# Nanobody design against a Poribacteria glycosyl hydrolase family 32 N-terminal domain-containing protein

Target sequence: MYHSPSPELEHLIKVLESVPNSETYVYQLRDDQQKTMDCLKAFQRAEGQYISVSHSLQNGVFGIQLSRSDDLLNWTYADTLDIHAPQANIWPTENGAHLLAYEKDAPNSFWIRLRFYADFDSFCAEYDIQQSLGPTAEGKPSFDSVKLASNQLSQSEIDLRFHYYKDAEVDRLAVGRLVGSRLW

Starting nanobody (VHH), numbered sequentially like the target: QVQLQESGGGLVQAGGSLRLSCAASERTLGNYSMGWFRQGPGKEREFAAAITSIGGSTYYADSVKGRFTISRDNDKNTVYLQMNSLKPDDTAVYYCAADNFFFFIILILPEDYDYWGQGTQVTVSS

In silico complex, binder last:
Amino acid sequence: MYHSPSPELEHLIKVLESVPNSETYVYQLRDDQQKTMDCLKAFQRAEGQYISVSHSLQNGVFGIQLSRSDDLLNWTYADTLDIHAPQANIWPTENGAHLLAYEKDAPNSFWIRLRFYADFDSFCAEYDIQQSLGPTAEGKPSFDSVKLASNQLSQSEIDLRFHYYKDAEVDRLAVGRLVGSRLW
Amino acid sequence: QVQLQESGGGLVQAGGSLRLSCAASERTLGNYSMGWFRQGPGKEREFAAAITSIGGSTYYADSVKGRFTISRDNDKNTVYLQMNSLKPDDTAVYYCAADNFFFFIILILPEDYDYWGQGTQVTVSS
């Protein structure tokens, strides 16, 4: 379960990737408050409801937003999890918990923030990769793998794929292993 | 520019042990995260073990976990790979690599290491 999206999530990804087709603008996702839902990532919880993270630009500021749906099409806004933050990705864990990875932006730097939620929006822990990854934000973090037995964060091993810029602003793609005894 | 030199390779019987060393040209080896990679016959270079610059956290590929131990001696400016219970499948050229950009993250892709040694051959006979 830790590194493969559900069949429903794979279908949603294909639908979202087809939105640029002519005459498909009606499928631009918006929540029940009419905010756009960009770069949406979703998973289905054990009770059947879908949960998503996305970002939306509101008043000039990107925010990571959490939403619920029963059908992957009609989304109810639930919470704004962080601001100055786009490009979230999510990894469901046991008992309805999840990990979140996303970009944090500042005027001339960005970094990656990791968070653990024990339930839907029940924030438990966070870790910032404190080193600036570059002057222009395009971190695009994703989870290559997660080893996290029984949600014991101190024993986690997370392979995170992300972009960083070294020396001459050359875009590099890394897979970094983050070891939970040094994170949480 | 740090320069790295591996030593300690050779021929060993299966079940035996070998200790590889990686000497660095700079006295500040502790500022580098260090990795050992290996390339077997007909295979791509693969991650074996790493130690972070800060905290000294270690990580091992599943194929060597429990048999290999990475360590460093900053007084000698050297990183070691102790290899026990060697198998024929451990036959490879072993490379030492260094990174000074990330200090708390273990990089598993060879492409993320900018400094490399020339390699040392380890051959495990059956």

All structures and outcomes here are computed predictions, with no affinity measurements behind them.

Round 1. I to R at position 106 replaces a CDR3 residue that lies against target R177 and hydrogen-bonds with it backbone to backbone. The variant ranks far worse, so the starting design remains the parent sequence. No reliable pose emerges, possibly because the new positive charge is repelled by R177.

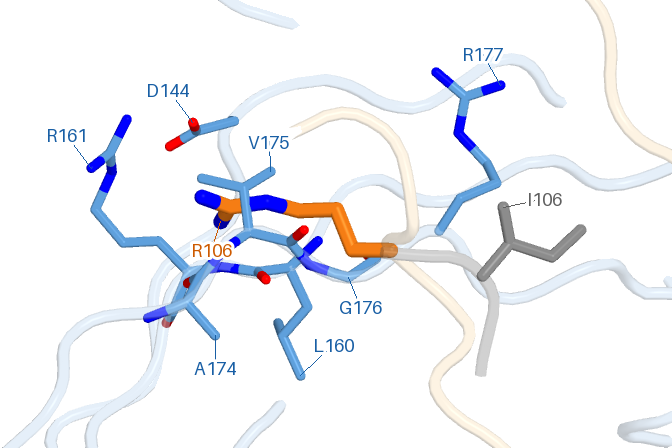
I to R at position 106, overlaid on the parent's pose near target V175, G176 and R177, with the old side chain gray, the new one orange and target residues blue. In every panel, a dashed line is a polar contact in that particular model; the text counts only contacts that most of the models share.

Round 2. F to V at position 102 shrinks a CDR3 side chain that contacts target L133, F162 and Y164. This is expected to reduce affinity sharply and is dropped. The binding mode becomes uncertain; valine may be too short to cover this hydrophobic patch.

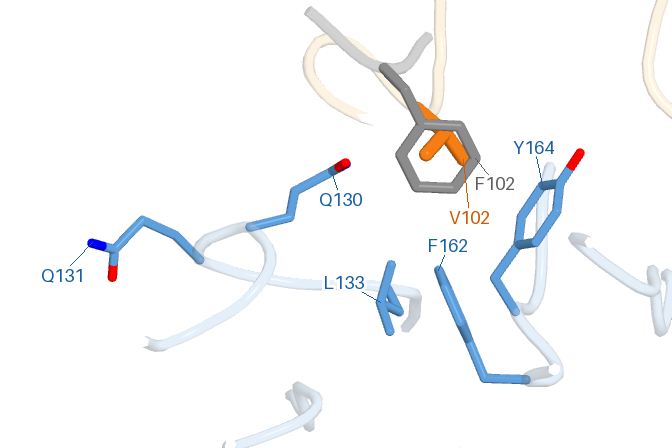
F to V at position 102, with target L133, F162 and Y164.

Round 3. Three CDR3 substitutions come together: F to R at position 101, I to V at 108 and L to I at 109. F101 touches target Q131, Y164 and K166, while the other two rest on target V175, with I108 also bonding to its backbone. The result is a far poorer predicted binder and is discarded. It cannot be placed confidently, and no single substitution can be blamed, though arginine near target K166 could be unfavorable.

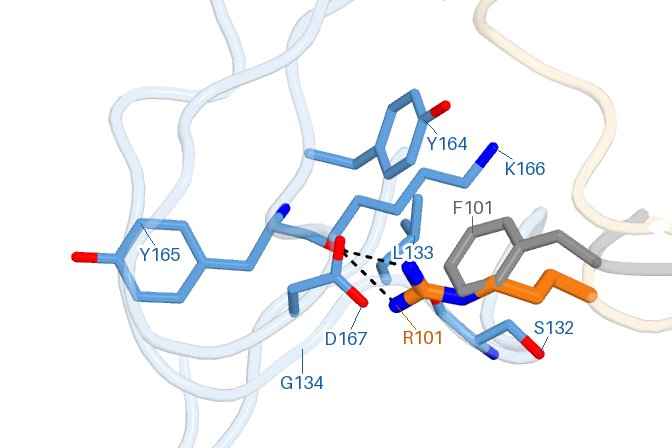
F to R at position 101, with target Y164, Y165 and K166.

Round 4. L to I at position 109 alone reshapes the side chain resting on target V175. It ranks far better and becomes the parent sequence. I109 still touches V175, binder D112 gains a hydrogen bond to the V175 backbone, and binder F102 reaches target A174, although binder I105 leaves target I129. The beta-branched residue may seat CDR3 better along this target strand. Round 3's loss therefore probably involved its other substitutions.

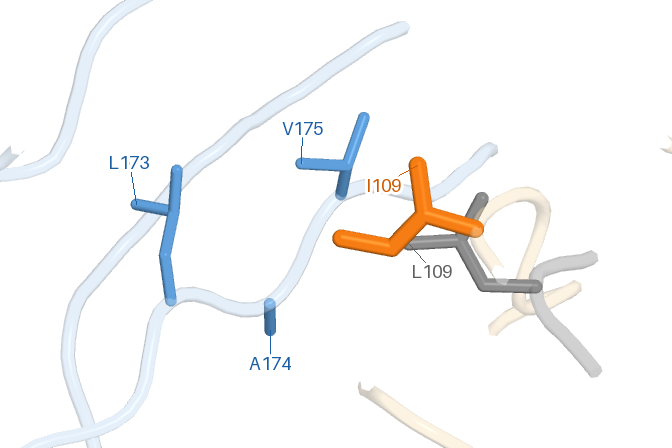
L to I at position 109, with target L173, A174 and V175.

Round 5. I to L at position 108 alters the residue that packs against target V175 and pairs with its backbone. The substitution is expected to enhance affinity and is carried forward. L108 keeps both interactions and also covers target G176. Glycine has no side chain, which plausibly leaves room for leucine's branched tip.

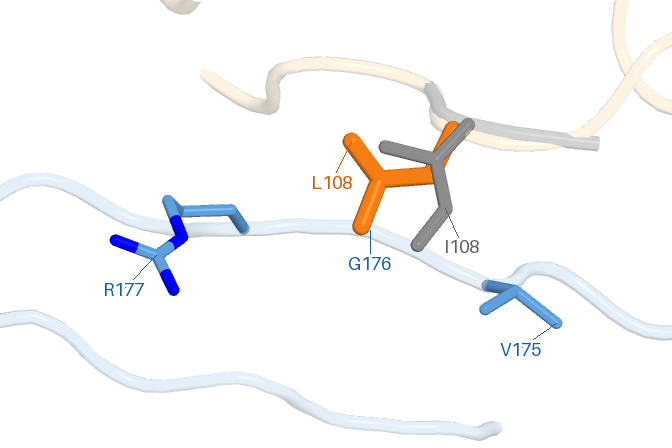
I to L at position 108, with target V175, G176 and R177.

Round 6. F to I at position 102 removes the ring that now spans target L133, F162, Y164 and A174. The variant ranks far worse and is not kept. I102 reaches only Y164, and binder I106 stops packing against target R177. In this parent sequence, the ring's wider coverage appears important.

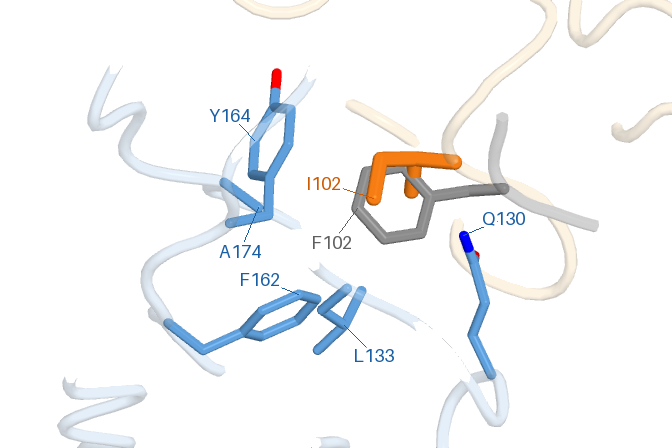
F to I at position 102, with target L133, F162, Y164 and A174.

Round 7. CDR3 receives N to G at position 100, I to T at 105 and D to P at 112. N100 grazes target K166, and I105 contacts target F162, G176 and L178. D112 touches target Y164 and A174, hydrogen-bonding to Y164 and the V175 backbone. This is a poorer predicted binder, and the parent sequence stays. G100 makes no stable contact, T105 retains only G176, and P112 only A174. Binder G55 also loses its bond to target R182. Extra packing by binder L108 and I109 seemingly cannot offset these losses, whose individual costs are unknown.

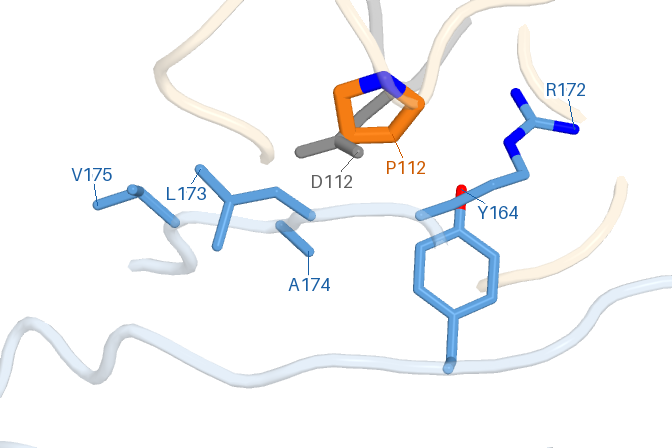
D to P at position 112, with target Y164, A174 and V175.

Round 8. F to Q at position 104 puts a polar residue where the CDR3 ring only brushes target Y127, R177 and L178. A large reduction in affinity is expected, so it is set aside. Q104 hydrogen-bonds to the target Q130 backbone, while binder I106 loses its packing against R177. The ring's slight contacts do not explain so large an effect; it may help shape the loop.

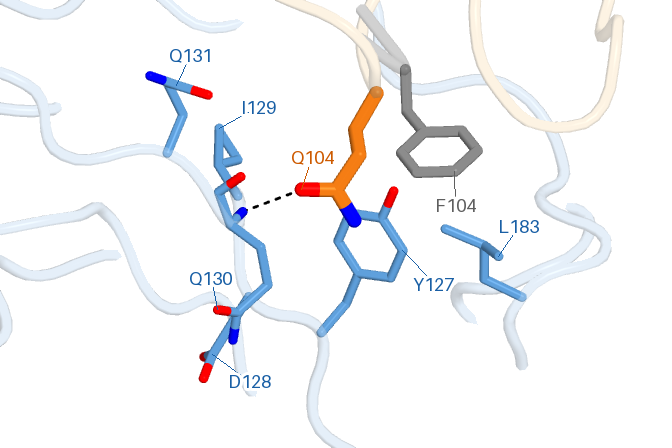
F to Q at position 104, with target Y127, Q130 and Q131.

Round 9. F to Y at position 102 adds a hydroxyl to the ring lying on target L133, F162, Y164 and A174. It ranks far worse and is dropped. With no dependable pose the cause is unclear, but burying a hydroxyl in this largely nonpolar patch could be costly.

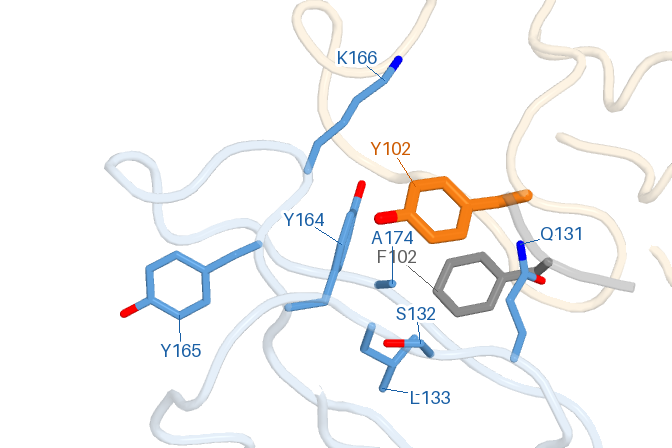
F to Y at position 102, with target L133, Y164 and A174.

Round 10. F to W at position 102 presents a larger ring to that same patch. Again the variant is a far poorer predicted binder and is not retained. W102 keeps the old partners and adds target Q130, and binder Y59 gains a hydrogen bond to target R177. However, binder I106 loses its packing on R177, and binder D112 leaves target A174, suggesting that the extra bulk displaces the rest of CDR3.

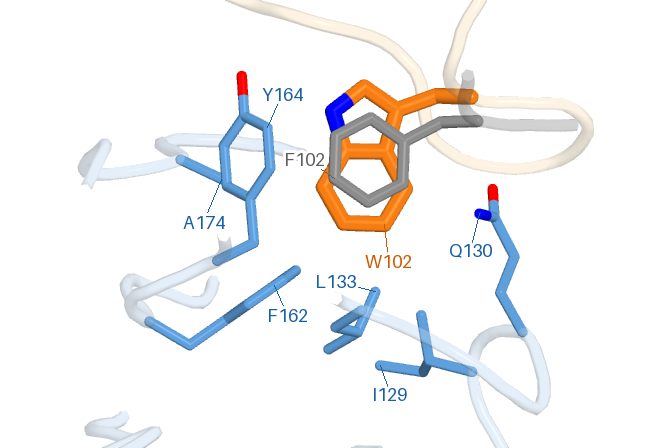
F to W at position 102, with target Q130, L133, F162, Y164 and A174.

Round 11. Y to F at position 59 in CDR2 accompanies I to L at 105 and I to D at 109. The old residues contact target R177, the target's F162, G176 and L178, and target V175, respectively. The combination ranks worse, leaving the parent sequence unchanged. All these contacts survive, and L105 adds R177, so they offer little explanation. A charged aspartate against hydrophobic V175 is one untested suspect.

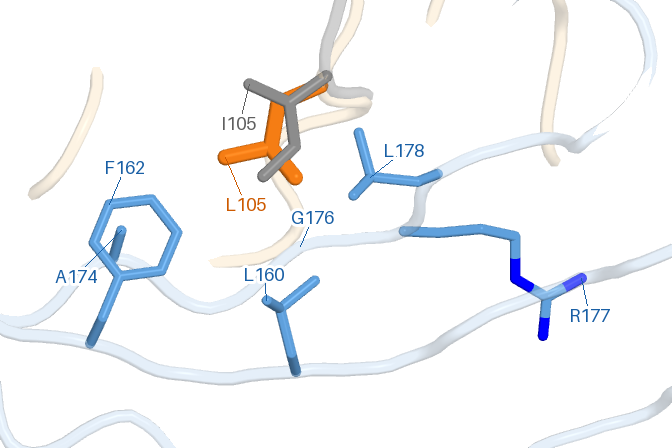
I to L at position 105, with target F162, G176, R177 and L178.

Round 12. G to D at position 55 and Y to G at 59, both in CDR2, join F to I at 102. G55 hydrogen-bonds through its backbone to target R182, Y59 lies against target R177, and F102 covers target L133, F162, Y164 and A174. This is a better predicted binder and becomes the parent sequence. D55 keeps the bond and packs against R182, whose positive charge may suit it. G59 has no lasting contact, but the backbone of binder framework residue Y60 now bonds to R177, while binder K65 comes near the like charges of target K147 and R177. I102 again touches only Y164. Since that substitution alone ranked far worse in round 6, one or both CDR2 changes seem to compensate, perhaps by letting the framework approach.

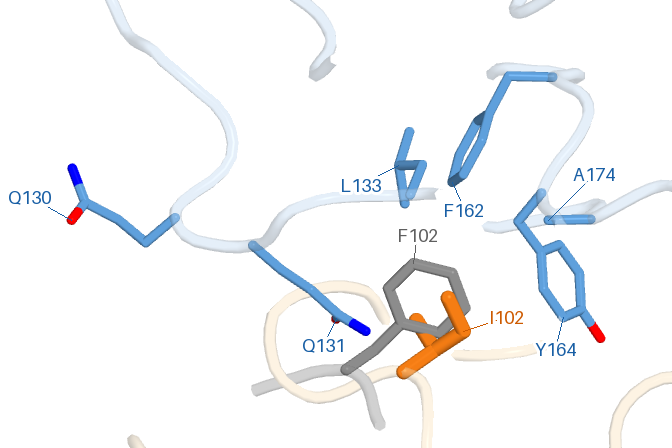
F to I at position 102, with target L133, F162, Y164 and A174.

Round 13. S to Q at position 57 lengthens a CDR2 residue that just reaches target R182. It ranks about the same and is not adopted. Q57 packs against R182 as binder D55 stops doing so. Binder F101 shifts its backbone bond from target Q131 to Q130 and adds target L133 and Y165. These exchanges may roughly cancel.

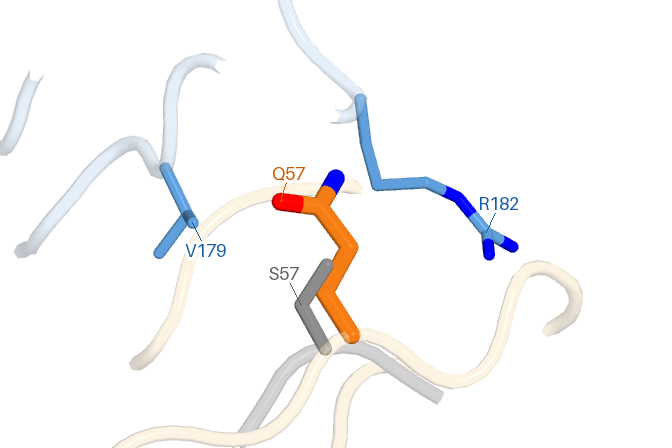
S to Q at position 57, with target V179 and R182.

Round 14. I to D at position 105 introduces a charge where isoleucine contacts target F162, G176, R177 and L178. Expected affinity falls steeply, and the parent sequence stands. No trustworthy pose is found. Despite the nearby arginine, this site is mostly nonpolar and probably cannot repay the cost of stripping water from a carboxylate.

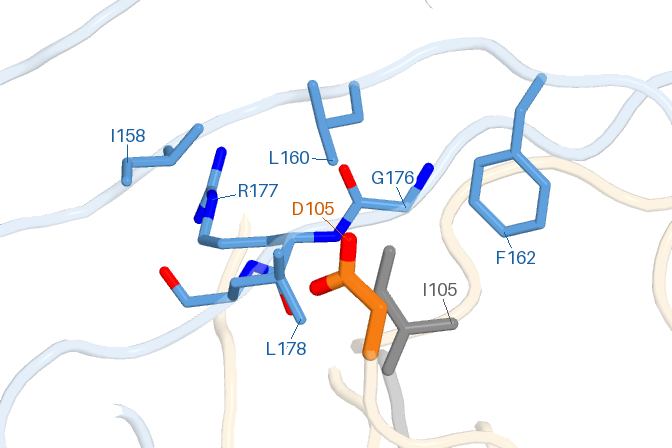
I to D at position 105, overlaid on the parent's pose near target F162, G176, R177 and L178.

Round 15. The substitutions are I to T at position 102, I to Q at 106 and D to N at 112. I102 touches target Y164, and I106 packs and pairs with target R177. D112 contacts target A174 and bonds to Y164 and the V175 backbone. The variant ranks far worse and is discarded. Its pose is unresolved; lost hydrophobic surface or the lost charge could each contribute.

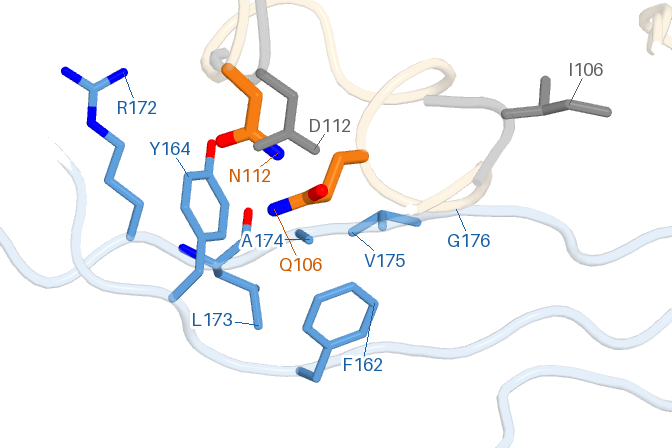
D to N at position 112 and I to Q at 106, overlaid on the parent's pose near target Y164, A174, V175 and G176.

Round 16. CDR3 takes F to L at position 103, L to W at 108 and D to E at 114. The F103 backbone bonds to target Q131, L108 lies along target V175, G176 and R177, and D114 forms salt bridges with target K166 and R172. A far poorer predicted binder results and is dropped. L103 only skims target Q130, W108 keeps its backbone bond to V175 but trades R177 for target D159, and E114 bridges only to K166. Binder Y60 also loses its bond to R177. The cost may be spread across these changes.

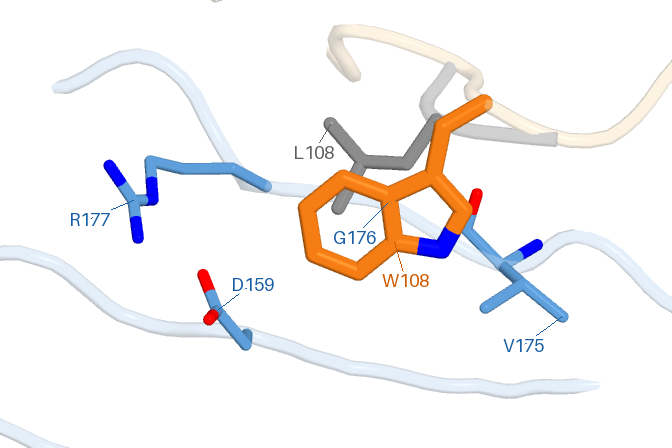
L to W at position 108, with target D159, V175, G176 and R177.

Round 17. F to W at position 101 enlarges a residue that lies against target Y164 and K166 and bonds through its backbone to target Q131. Expected affinity is essentially unchanged, so phenylalanine stays. W101 makes the same contacts, suggesting that there is room for a larger ring but nothing to gain.

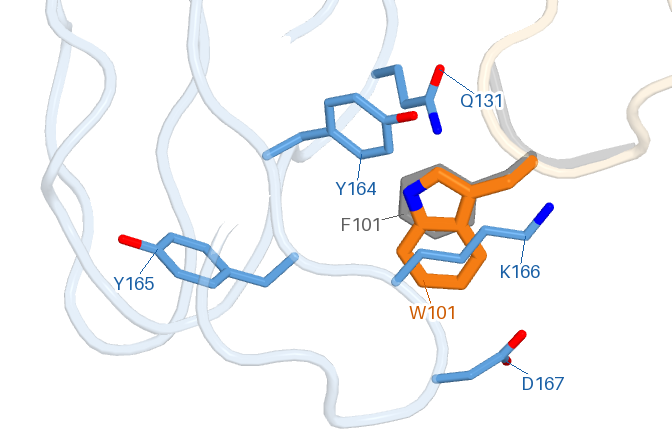
F to W at position 101, with target Q131, Y164 and K166.

The best design comes from round 12 and ranks far better than the start, with a confidently predicted interface. It carries G to D at position 55, Y to G at 59, F to I at 102, I to L at 108 and L to I at 109.

Final sequence: QVQLQESGGGLVQAGGSLRLSCAASERTLGNYSMGWFRQGPGKEREFAAAITSIDGSTGYADSVKGRFTISRDNDKNTVYLQMNSLKPDDTAVYYCAADNFIFFIILLIPEDYDYWGQGTQVTVSS

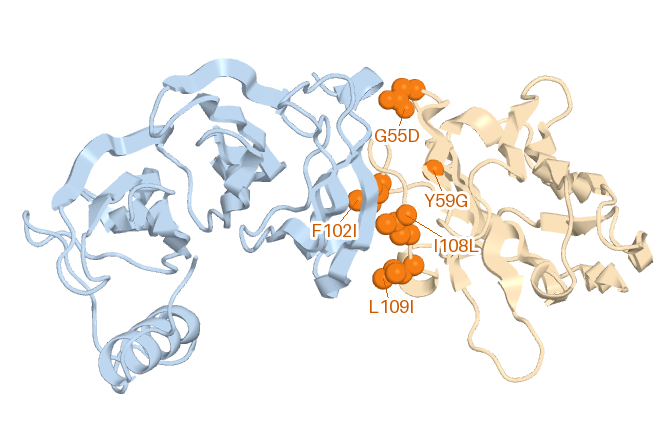
The final complex, with the target pale blue, the binder pale orange and side chains that differ from the start as orange spheres.

The predictions favor a CDR3 that pairs with the target strand at V175 and R177 through the backbones of binder residues 108 and 106. Its preferred side chains there are aliphatic: isoleucine at 105, 106 and 109, and leucine at 108. Binder 101 accepts phenylalanine or tryptophan against target Y164 and K166, and the phenylalanines at 103 and 104 are best kept beside the target's Q130–Q131 loop. Binder 102 favors phenylalanine with the original CDR2, while isoleucine comes out ahead only alongside D55 and G59.

Around this core, the predictions favor binder aspartates: D112 for hydrogen bonds to target Y164 and V175, D99 for a salt bridge to target K166, and D114 for K166 and R172, although none was varied alone. They disfavor charge at binder 105 or 106, glutamine at 104, and valine, tyrosine or tryptophan at 102. Added contacts did not reliably help, especially when binder I106 lost its packing against target R177.